Biochemist: The target is the taurine import ATP-binding protein TauB, from the Terrabacteria group.

Target sequence: MKIVVSHATKEIHGIKVLKDVSMALESGSVYGFLGRNGSGKTMMMRALCGFISLTEGSIEMDGSRLGSGEDFPRNLGMLLETPVFLPERTGYENLRLLAAIRGEAAGDDIRKALEQVGLDRGDRRKVGKYSLGMRQRLGIACAIMEGPELLILDEPFNGLDEGGCKMLRELIVRYRKEGCLIVLACHDREELEFLSDTIYRVDSGSFTLM

Starting minibinder sequence: SRLGELFDEAVDKLDRSPGIPEAERREIMEEFLAIFMGEDPGAQTEEEQARKLREIIEEIASR

Computed backbone of the complex, before any changes:
Amino acid sequence: MKIVVSHATKEIHGIKVLKDVSMALESGSVYGFLGRNGSGKTMMMRALCGFISLTEGSIEMDGSRLGSGEDFPRNLGMLLETPVFLPERTGYENLRLLAAIRGEAAGDDIRKALEQVGLDRGDRRKVGKYSLGMRQRLGIACAIMEGPELLILDEPFNGLDEGGCKMLRELIVRYRKEGCLIVLACHDREELEFLSDTIYRVDSGSFTLM
Amino acid sequence: SRLGELFDEAVDKLDRSPGIPEAERREIMEEFLAIFMGEDPGAQTEEEQARKLREIIEEIASR
Repeated sequence: MKIVVSHATKEIHGIKVLKDVSMALESGSVYGFLGRNGSGKTMMMRALCGFISLTEGSIEMDGSRLGSGEDFPRNLGMLLETPVFLPERTGYENLRLLAAIRGEAAGDDIRKALEQVGLDRGDRRKVGKYSLGMRQRLGIACAIMEGPELLILDEPFNGLDEGGCKMLRELIVRYRKEGCLIVLACHDREELEFLSDTIYRVDSGSFTLM
Repeated sequence: SRLGELFDEAVDKLDRSPGIPEAERREIMEEFLAIFMGEDPGAQTEEEQARKLREIIEEIASR
């Protein structure tokens, strides 16, 4: 997979939150976005997911312009905001609902994803009883359960203990090795430098190679 | 919950509507995804999410 962002600009309420952003992203690499909250990291990630339209410029995925008739990237896994998990259902039942929407993950894929994030795949507890760390792990499972070719993770380490952080680092390394294109936003510079093949510094809507 | 029932109903009606053109089906699935992932700016509260899901259900049923 190859993604080409060409002069991407997004204006909201007269403020350019993305300013003439250009980049090229390829499968088998981790691309880190380093910047402060409000710098434009999440807005760029939303654009890559197809959740927002650009004011100017374009995003192409394997030569096809995003938003021209095939609106979401195929095989996209994402964790940007906390999903609307139904508190009266188990983790498995919540993931099954999302899989039913997209139509691709089987029950074994869901259970494998739960296991990969260190959740008990047979846990009968309802998500309303989950800790913050357990909900974060469930969100990561949601992002990976359909075997994504493109994985977009915004601050995925938030809410994780040290064991969860180790799990997530190993997961990112494995998915990169398997050819996944990974976009990762993290405010911890050392973590991002360890995981990323390429880092963009993000400041006031501008993205520059480090 | 009422939101859970609406999600279930929407999925069920979409599955039982084979006559919807594939492009239109995909647009509906993308709307579901945006709501579930918390990325629909018009559906940030439970009430807004429920309203949007009802609209989707009615649109599918009108086919």

Structural biologist: All the structures and binding outcomes here are computational predictions, not assay results.

Biochemist: The first round changes the binder's aspartate 8 to glutamate, in helix 1. What happens?

Structural biologist: Predicted affinity is lower. Both side chains form a salt bridge with the target's Arg89, but with glutamate the binder's Gly4 loses its backbone hydrogen bond to that arginine. Binder residues Leu3 and Leu33 also lose contact with the target's Leu86 and Met78, respectively. The extra methylene may nudge the helix out of place. The starting design remains the incumbent, our best so far.

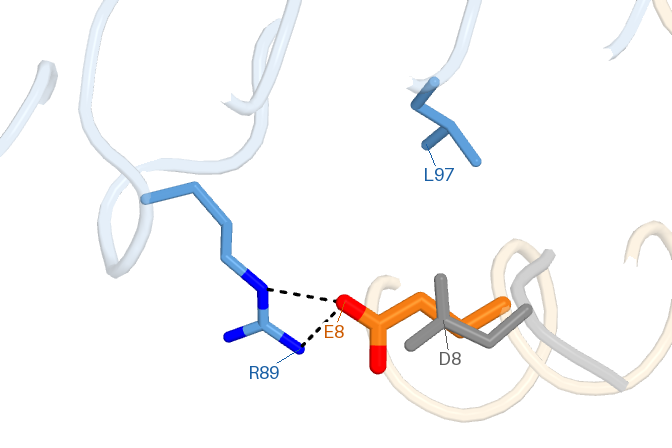
Aspartate 8 to glutamate near the target's Arg89 and Leu97, with the old side chain gray, the new one orange and target residues blue. Each close-up shows one of several predicted models, with close polar atoms joined by dashes; some don't hold up in repeat predictions, and the text doesn't count them.

Biochemist: What about glycine 38 to tyrosine, in the binder's loop after helix 2?

Structural biologist: Computed binding goes down sharply. Gly38 only grazes the target's Glu81 and Val84, and the tyrosine variant cannot be placed reliably on the target. The loop may lack room for a ring, or need a backbone shape that glycine adopts easily.

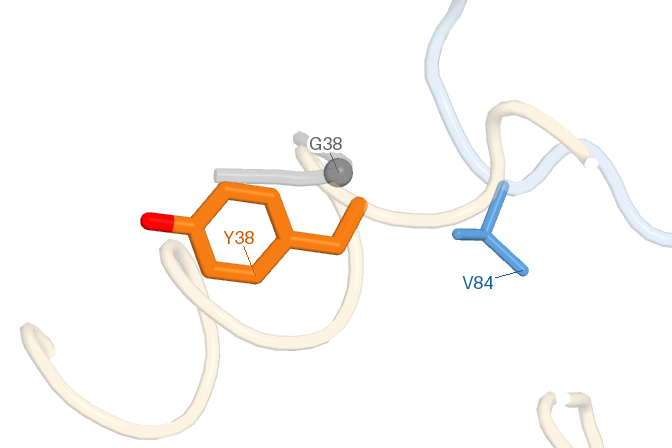
Glycine 38 to tyrosine, laid onto the earlier design's pose beside the target's Val84.

Biochemist: And methionine 37 to phenylalanine, in the binder's helix 2?

Structural biologist: That is a large predicted loss. Met37 nestles against the target's Met78, Pro83 and Cys142, while phenylalanine gives no dependable binding arrangement. Both are hydrophobic, so my inference is that a flexible chain fits where a rigid ring cannot.

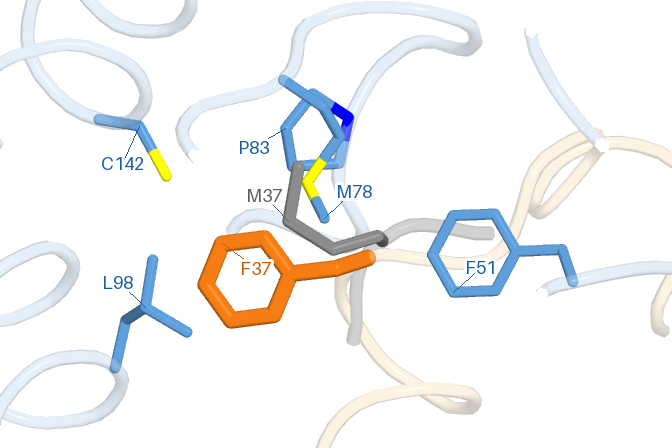
Methionine 37 to phenylalanine, overlaid on the earlier pose among the target's Phe51, Met78, Pro83, Leu98 and Cys142.

Biochemist: In the same helix, how does glutamate 30 to phenylalanine fare?

Structural biologist: Predicted affinity is higher, and this becomes the incumbent. Glu30 touches the target's Asp71 and Phe72 and hydrogen-bonds to the latter's backbone, but it puts two negative charges close together. Phe30 instead lies against the target's Gly50, Phe51 and Phe72. Removing the repulsion and covering an aromatic patch probably outweigh the lost hydrogen bond. Elsewhere, the binder's Phe7 and Phe36 reach the target's Ile101, and its Met37 trades the target's Cys142 for Leu98.

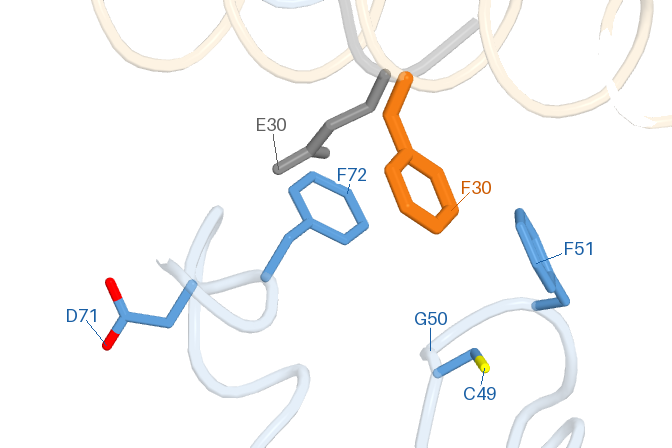
Glutamate 30 to phenylalanine, with the target's Gly50, Phe51, Asp71 and Phe72.

Biochemist: With Phe30 carried forward, what does glutamate 39 to lysine do in the binder's loop?

Structural biologist: Computed binding goes far down. Glu39 forms a salt bridge with the target's Arg46, although it also sits near the target's negative Glu81. Lysine reverses this, pairing with Glu81 while bringing a positive charge close to Arg46. The binder's Phe36 also loses its backbone hydrogen bond to the target's Val84 and its contacts with Pro83 and Ile101. The two salt bridges do not appear interchangeable.

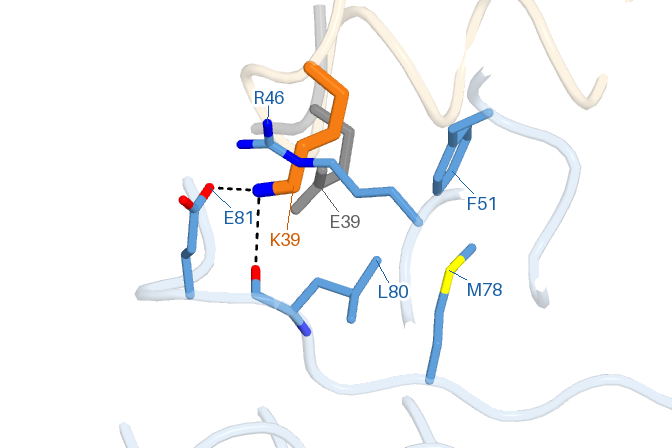
Glutamate 39 to lysine, with the target's Arg46, Phe51, Leu80 and Glu81.

Biochemist: Back in the binder's helix 1, what comes of aspartate 8 to isoleucine?

Structural biologist: A large predicted loss. Isoleucine has no charge to replace the salt bridge with the target's Arg89, which is a plausible cause. The variant's placement is too uncertain to describe new contacts.

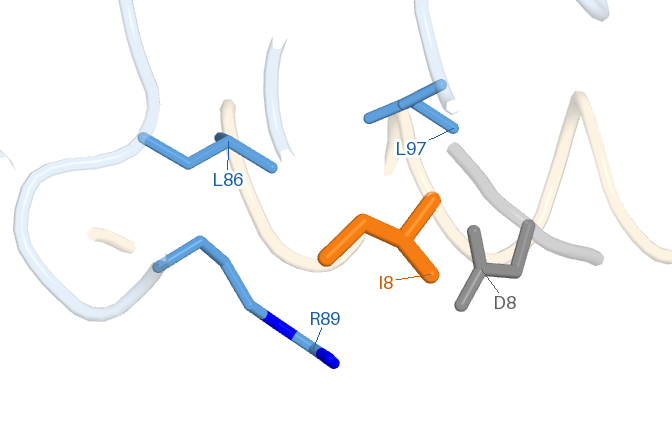
Aspartate 8 to isoleucine, with the target's Leu86, Arg89 and Leu97.

Biochemist: And aspartate 8 to glutamine, which is polar but neutral?

Structural biologist: Predicted affinity is much lower. The salt bridge disappears, and Gln8 merely brushes the target's Arg89 and Leu97. The binder's Leu3 comes away from the target's Leu86, and its Phe36 from the target's Leu97 and Ile101. Together, the mutations at position 8 suggest that negative charge matters most, with aspartate's shorter reach a further advantage.

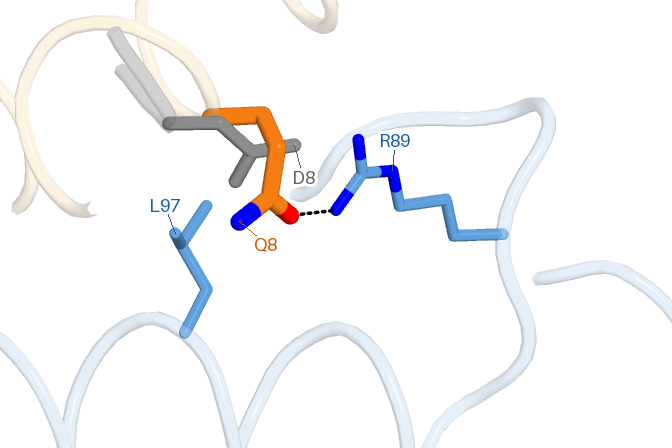
Aspartate 8 to glutamine, beside the target's Arg89 and Leu97.

Biochemist: One turn along that helix, what is the result of valine 11 to leucine?

Structural biologist: Computed binding goes up, so Leu11 joins Phe30 in the incumbent. Valine and leucine both rest on the target's Ala100 and Ile101, and the binder's Met29 now touches that isoleucine too. Leucine reaches farther and generally suits a helix better than valine, whose branch sits close to the backbone. Either property could contribute.

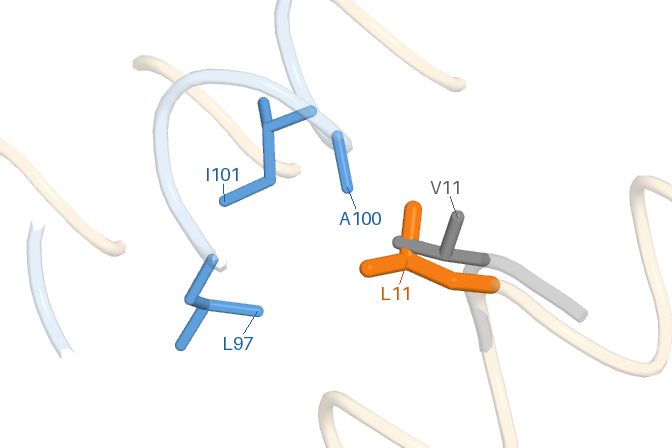
Valine 11 to leucine, with the target's Leu97, Ala100 and Ile101.

Biochemist: This round takes the binder's glutamate 39 to tyrosine. How does it compare?

Structural biologist: Predicted affinity is far lower. Tyrosine lies against the target's Phe51, Met78, Leu80 and Glu81 and hydrogen-bonds to the Leu80 backbone, but the salt bridge to Arg46 is gone. The binder's Phe7 and Gln49 also lose the target's Ile101 and Val84, respectively. As with lysine, new contacts seem unable to compensate for giving up Arg46.

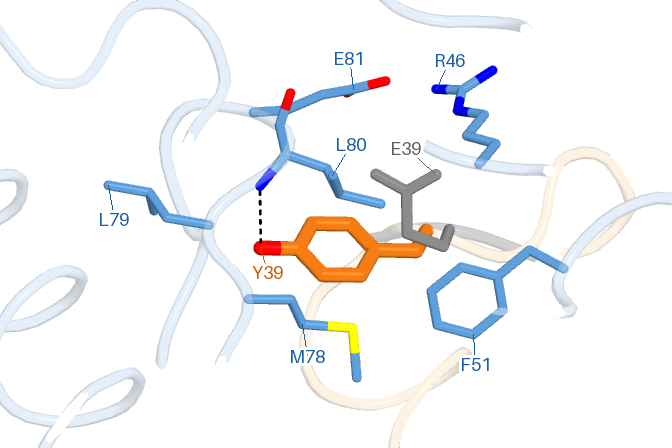
Glutamate 39 to tyrosine, among the target's Arg46, Phe51, Met78, Leu80 and Glu81.

Biochemist: Next door in the binder, what about glycine 38 to glutamate?

Structural biologist: Computed binding goes down steeply. Glycine skims the target's Glu81, Thr82 and Val84, and with glutamate no trustworthy complex emerges. Repulsion from Glu81 is possible, but neutral tyrosine also does badly, so a need for glycine's small size or backbone freedom better fits both results.

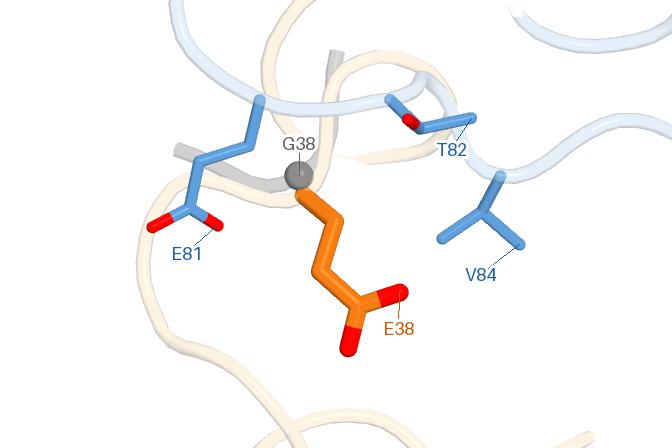
Glycine 38 to glutamate, near the target's Glu81, Thr82 and Val84.

Biochemist: How does the binder respond to changing leucine 11 to methionine?

Structural biologist: There is a predicted loss, and leucine stays. Methionine meets the same target residues, Ala100 and Ile101, so the contacts alone don't explain the difference. Leucine may fit more snugly, or give up less flexibility on binding.

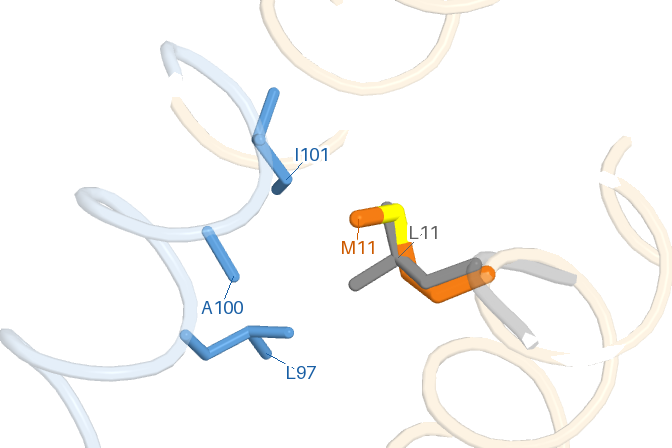
Leucine 11 to methionine, with the target's Leu97, Ala100 and Ile101.

Biochemist: What happens with glycine 4 to glutamate, early in the binder's helix 1?

Structural biologist: The predicted loss is large. Gly4 uses its backbone to hydrogen-bond with the target's Arg89. Glutamate touches the target's Leu86 and Arg89 and bonds to the arginine's backbone, but hydrogen bonds vanish between binder Ser1 and target Glu88, and between binder Glu39 and the target's Glu81 backbone. A side chain at such a close approach may disturb how the whole binder sits.

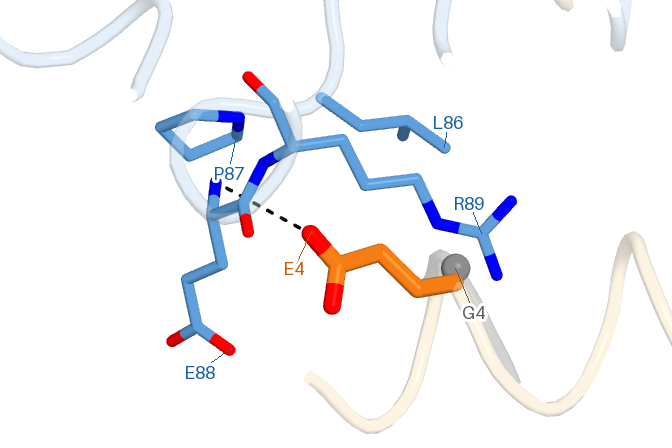
Glycine 4 to glutamate, with the target's Leu86, Pro87, Glu88 and Arg89.

Biochemist: And methionine 29 to arginine, in the binder's helix 2?

Structural biologist: That brings a predicted gain, and the incumbent now carries Arg29 as well. Methionine leans on the target's Ile101, whereas arginine hydrogen-bonds to the backbone of Ala100 and Ile101. These lie near the end of a target helix, where exposed carbonyl oxygens probably suit a positive hydrogen-bond donor.

Other contacts move too. The binder's Glu27 leaves the target's like-charged Asp71 and meets Phe72, while binder Leu33 gains target Phe51. The binder's Phe36 picks up the target's Leu86 but loses Pro83 and the backbone bond to Val84, so the gain may reflect more than the arginine's own bonds.

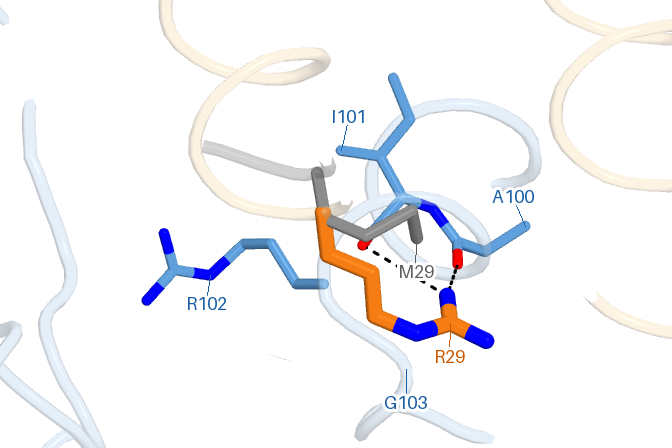
Methionine 29 to arginine, with the target's Ala100, Ile101, Arg102 and Gly103.

Biochemist: Farther along the binder's helix 2, what does alanine 34 to valine do?

Structural biologist: Computed binding is about the same, so the incumbent keeps alanine. Either residue touches the target's Phe51, and with valine the binder's Glu27 comes up against the target's similarly charged Glu70. The extra bulk seems tolerated without clear benefit.

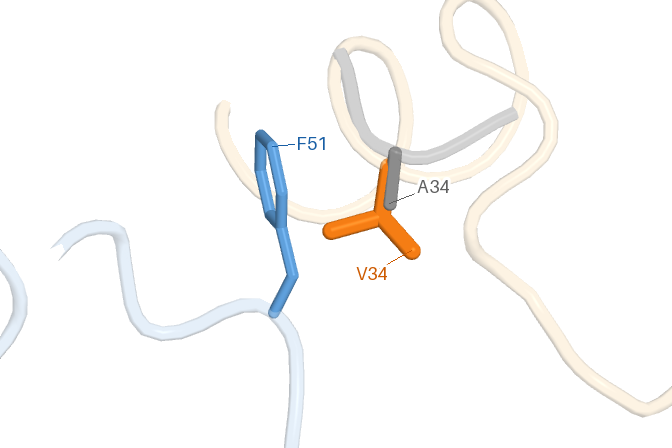
Alanine 34 to valine, beside the target's Phe51.

Biochemist: What about reversing a binder charge with glutamate 27 to arginine, also in helix 2?

Structural biologist: Predicted affinity is essentially unchanged, and the mutation is not kept. Glu27 rests against the target's Phe72, while arginine finds no lasting partner. That contact apparently contributes little.

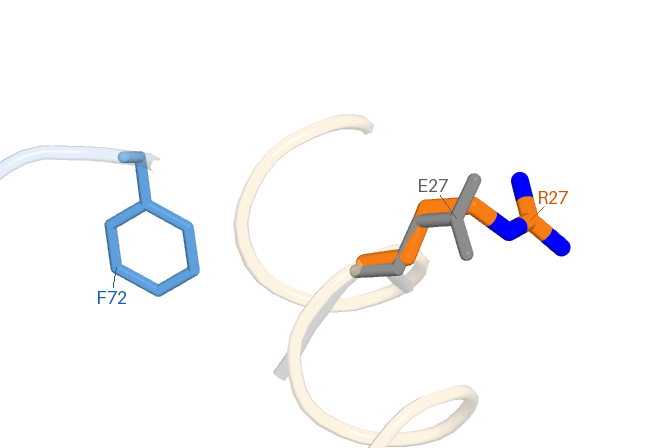
Glutamate 27 to arginine, near the target's Phe72.

Biochemist: How does leucine 3 to aspartate turn out, in the binder's helix 1?

Structural biologist: Computed binding goes down a long way. Leu3 covers the target's Leu86, but aspartate makes no stable contact and the binder shifts. Its Phe7 moves from the target's Ile101 to Arg89 and Glu93, and its Gly4 loses the hydrogen bond to the target's Arg89. The leucine pair probably helps anchor this end of the helix, a role poorly suited to a short, charged side chain.

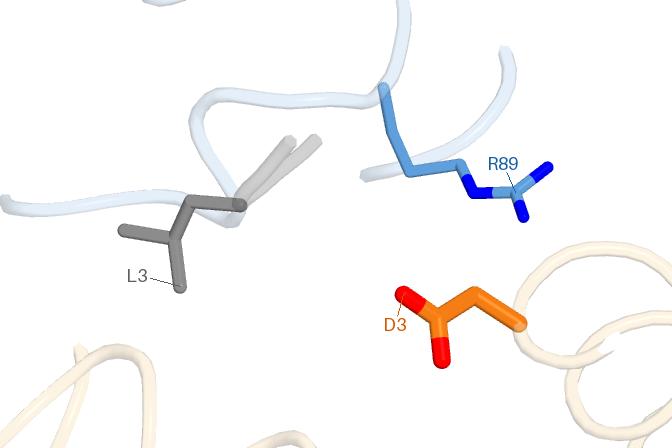
Leucine 3 to aspartate, with the old binder laid onto the new pose near the target's Arg89.

Biochemist: And phenylalanine 32 to leucine, in the binder's helix 2?

Structural biologist: Predicted affinity stays roughly level, so the incumbent stands. Phe32 sits against the target's Ile101, which leucine scarcely reaches. The ring may be dispensable because several other binder residues also contact that isoleucine.

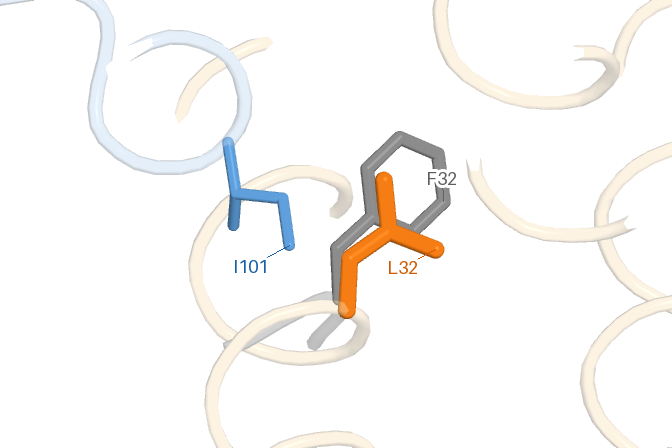
Phenylalanine 32 to leucine, beside the target's Ile101.

Biochemist: Which design comes out best overall?

Structural biologist: The one combining valine 11 to leucine, methionine 29 to arginine and glutamate 30 to phenylalanine. Its predicted affinity is much higher than the starting design's, and its interface is modelled with confidence.

Its sequence is: SRLGELFDEALDKLDRSPGIPEAERREIRFEFLAIFMGEDPGAQTEEEQARKLREIIEEIASR

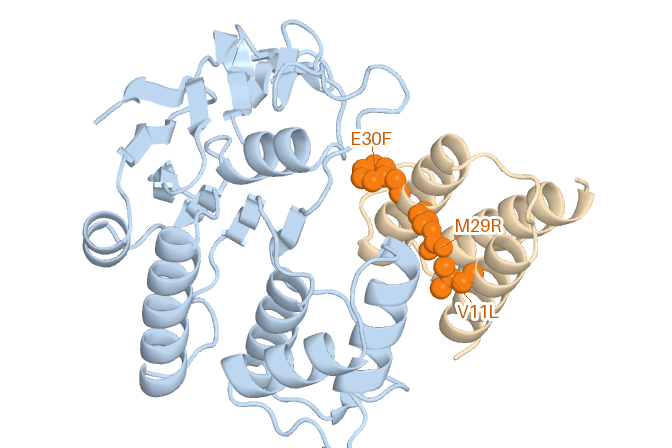
The whole final complex, with the target pale blue, the binder pale orange and the side chains that differ from the start as orange spheres.

Biochemist: So what does this target want from a binder?

Structural biologist: The predictions favor a hydrophobic face with a few well-placed charges. On binder helix 1, that means leucine at position 3 against the target's Leu86, and leucine at 11, in preference to valine or methionine, against Ala100 and Ile101. On helix 2, they favor phenylalanine at 30 for the target's Phe51 and Phe72, and flexible methionine at 37 for its Met78. The binder's Phe7 and Phe36 cover the target's patch around Leu97 and Ile101, though neither is varied here.

The preferred charges are aspartate at binder position 8 for the target's Arg89, glutamate at 39 for its Arg46, and arginine at 29 for the backbone of its Ala100 and Ile101. Binder positions 27, 32 and 34 each tolerate the one alternative tried. The predictions argue against removing the acid at 8 or 39, placing an acid at 3 or 30, putting a rigid ring at 37, or replacing the glycines at 4 and 38 with larger residues.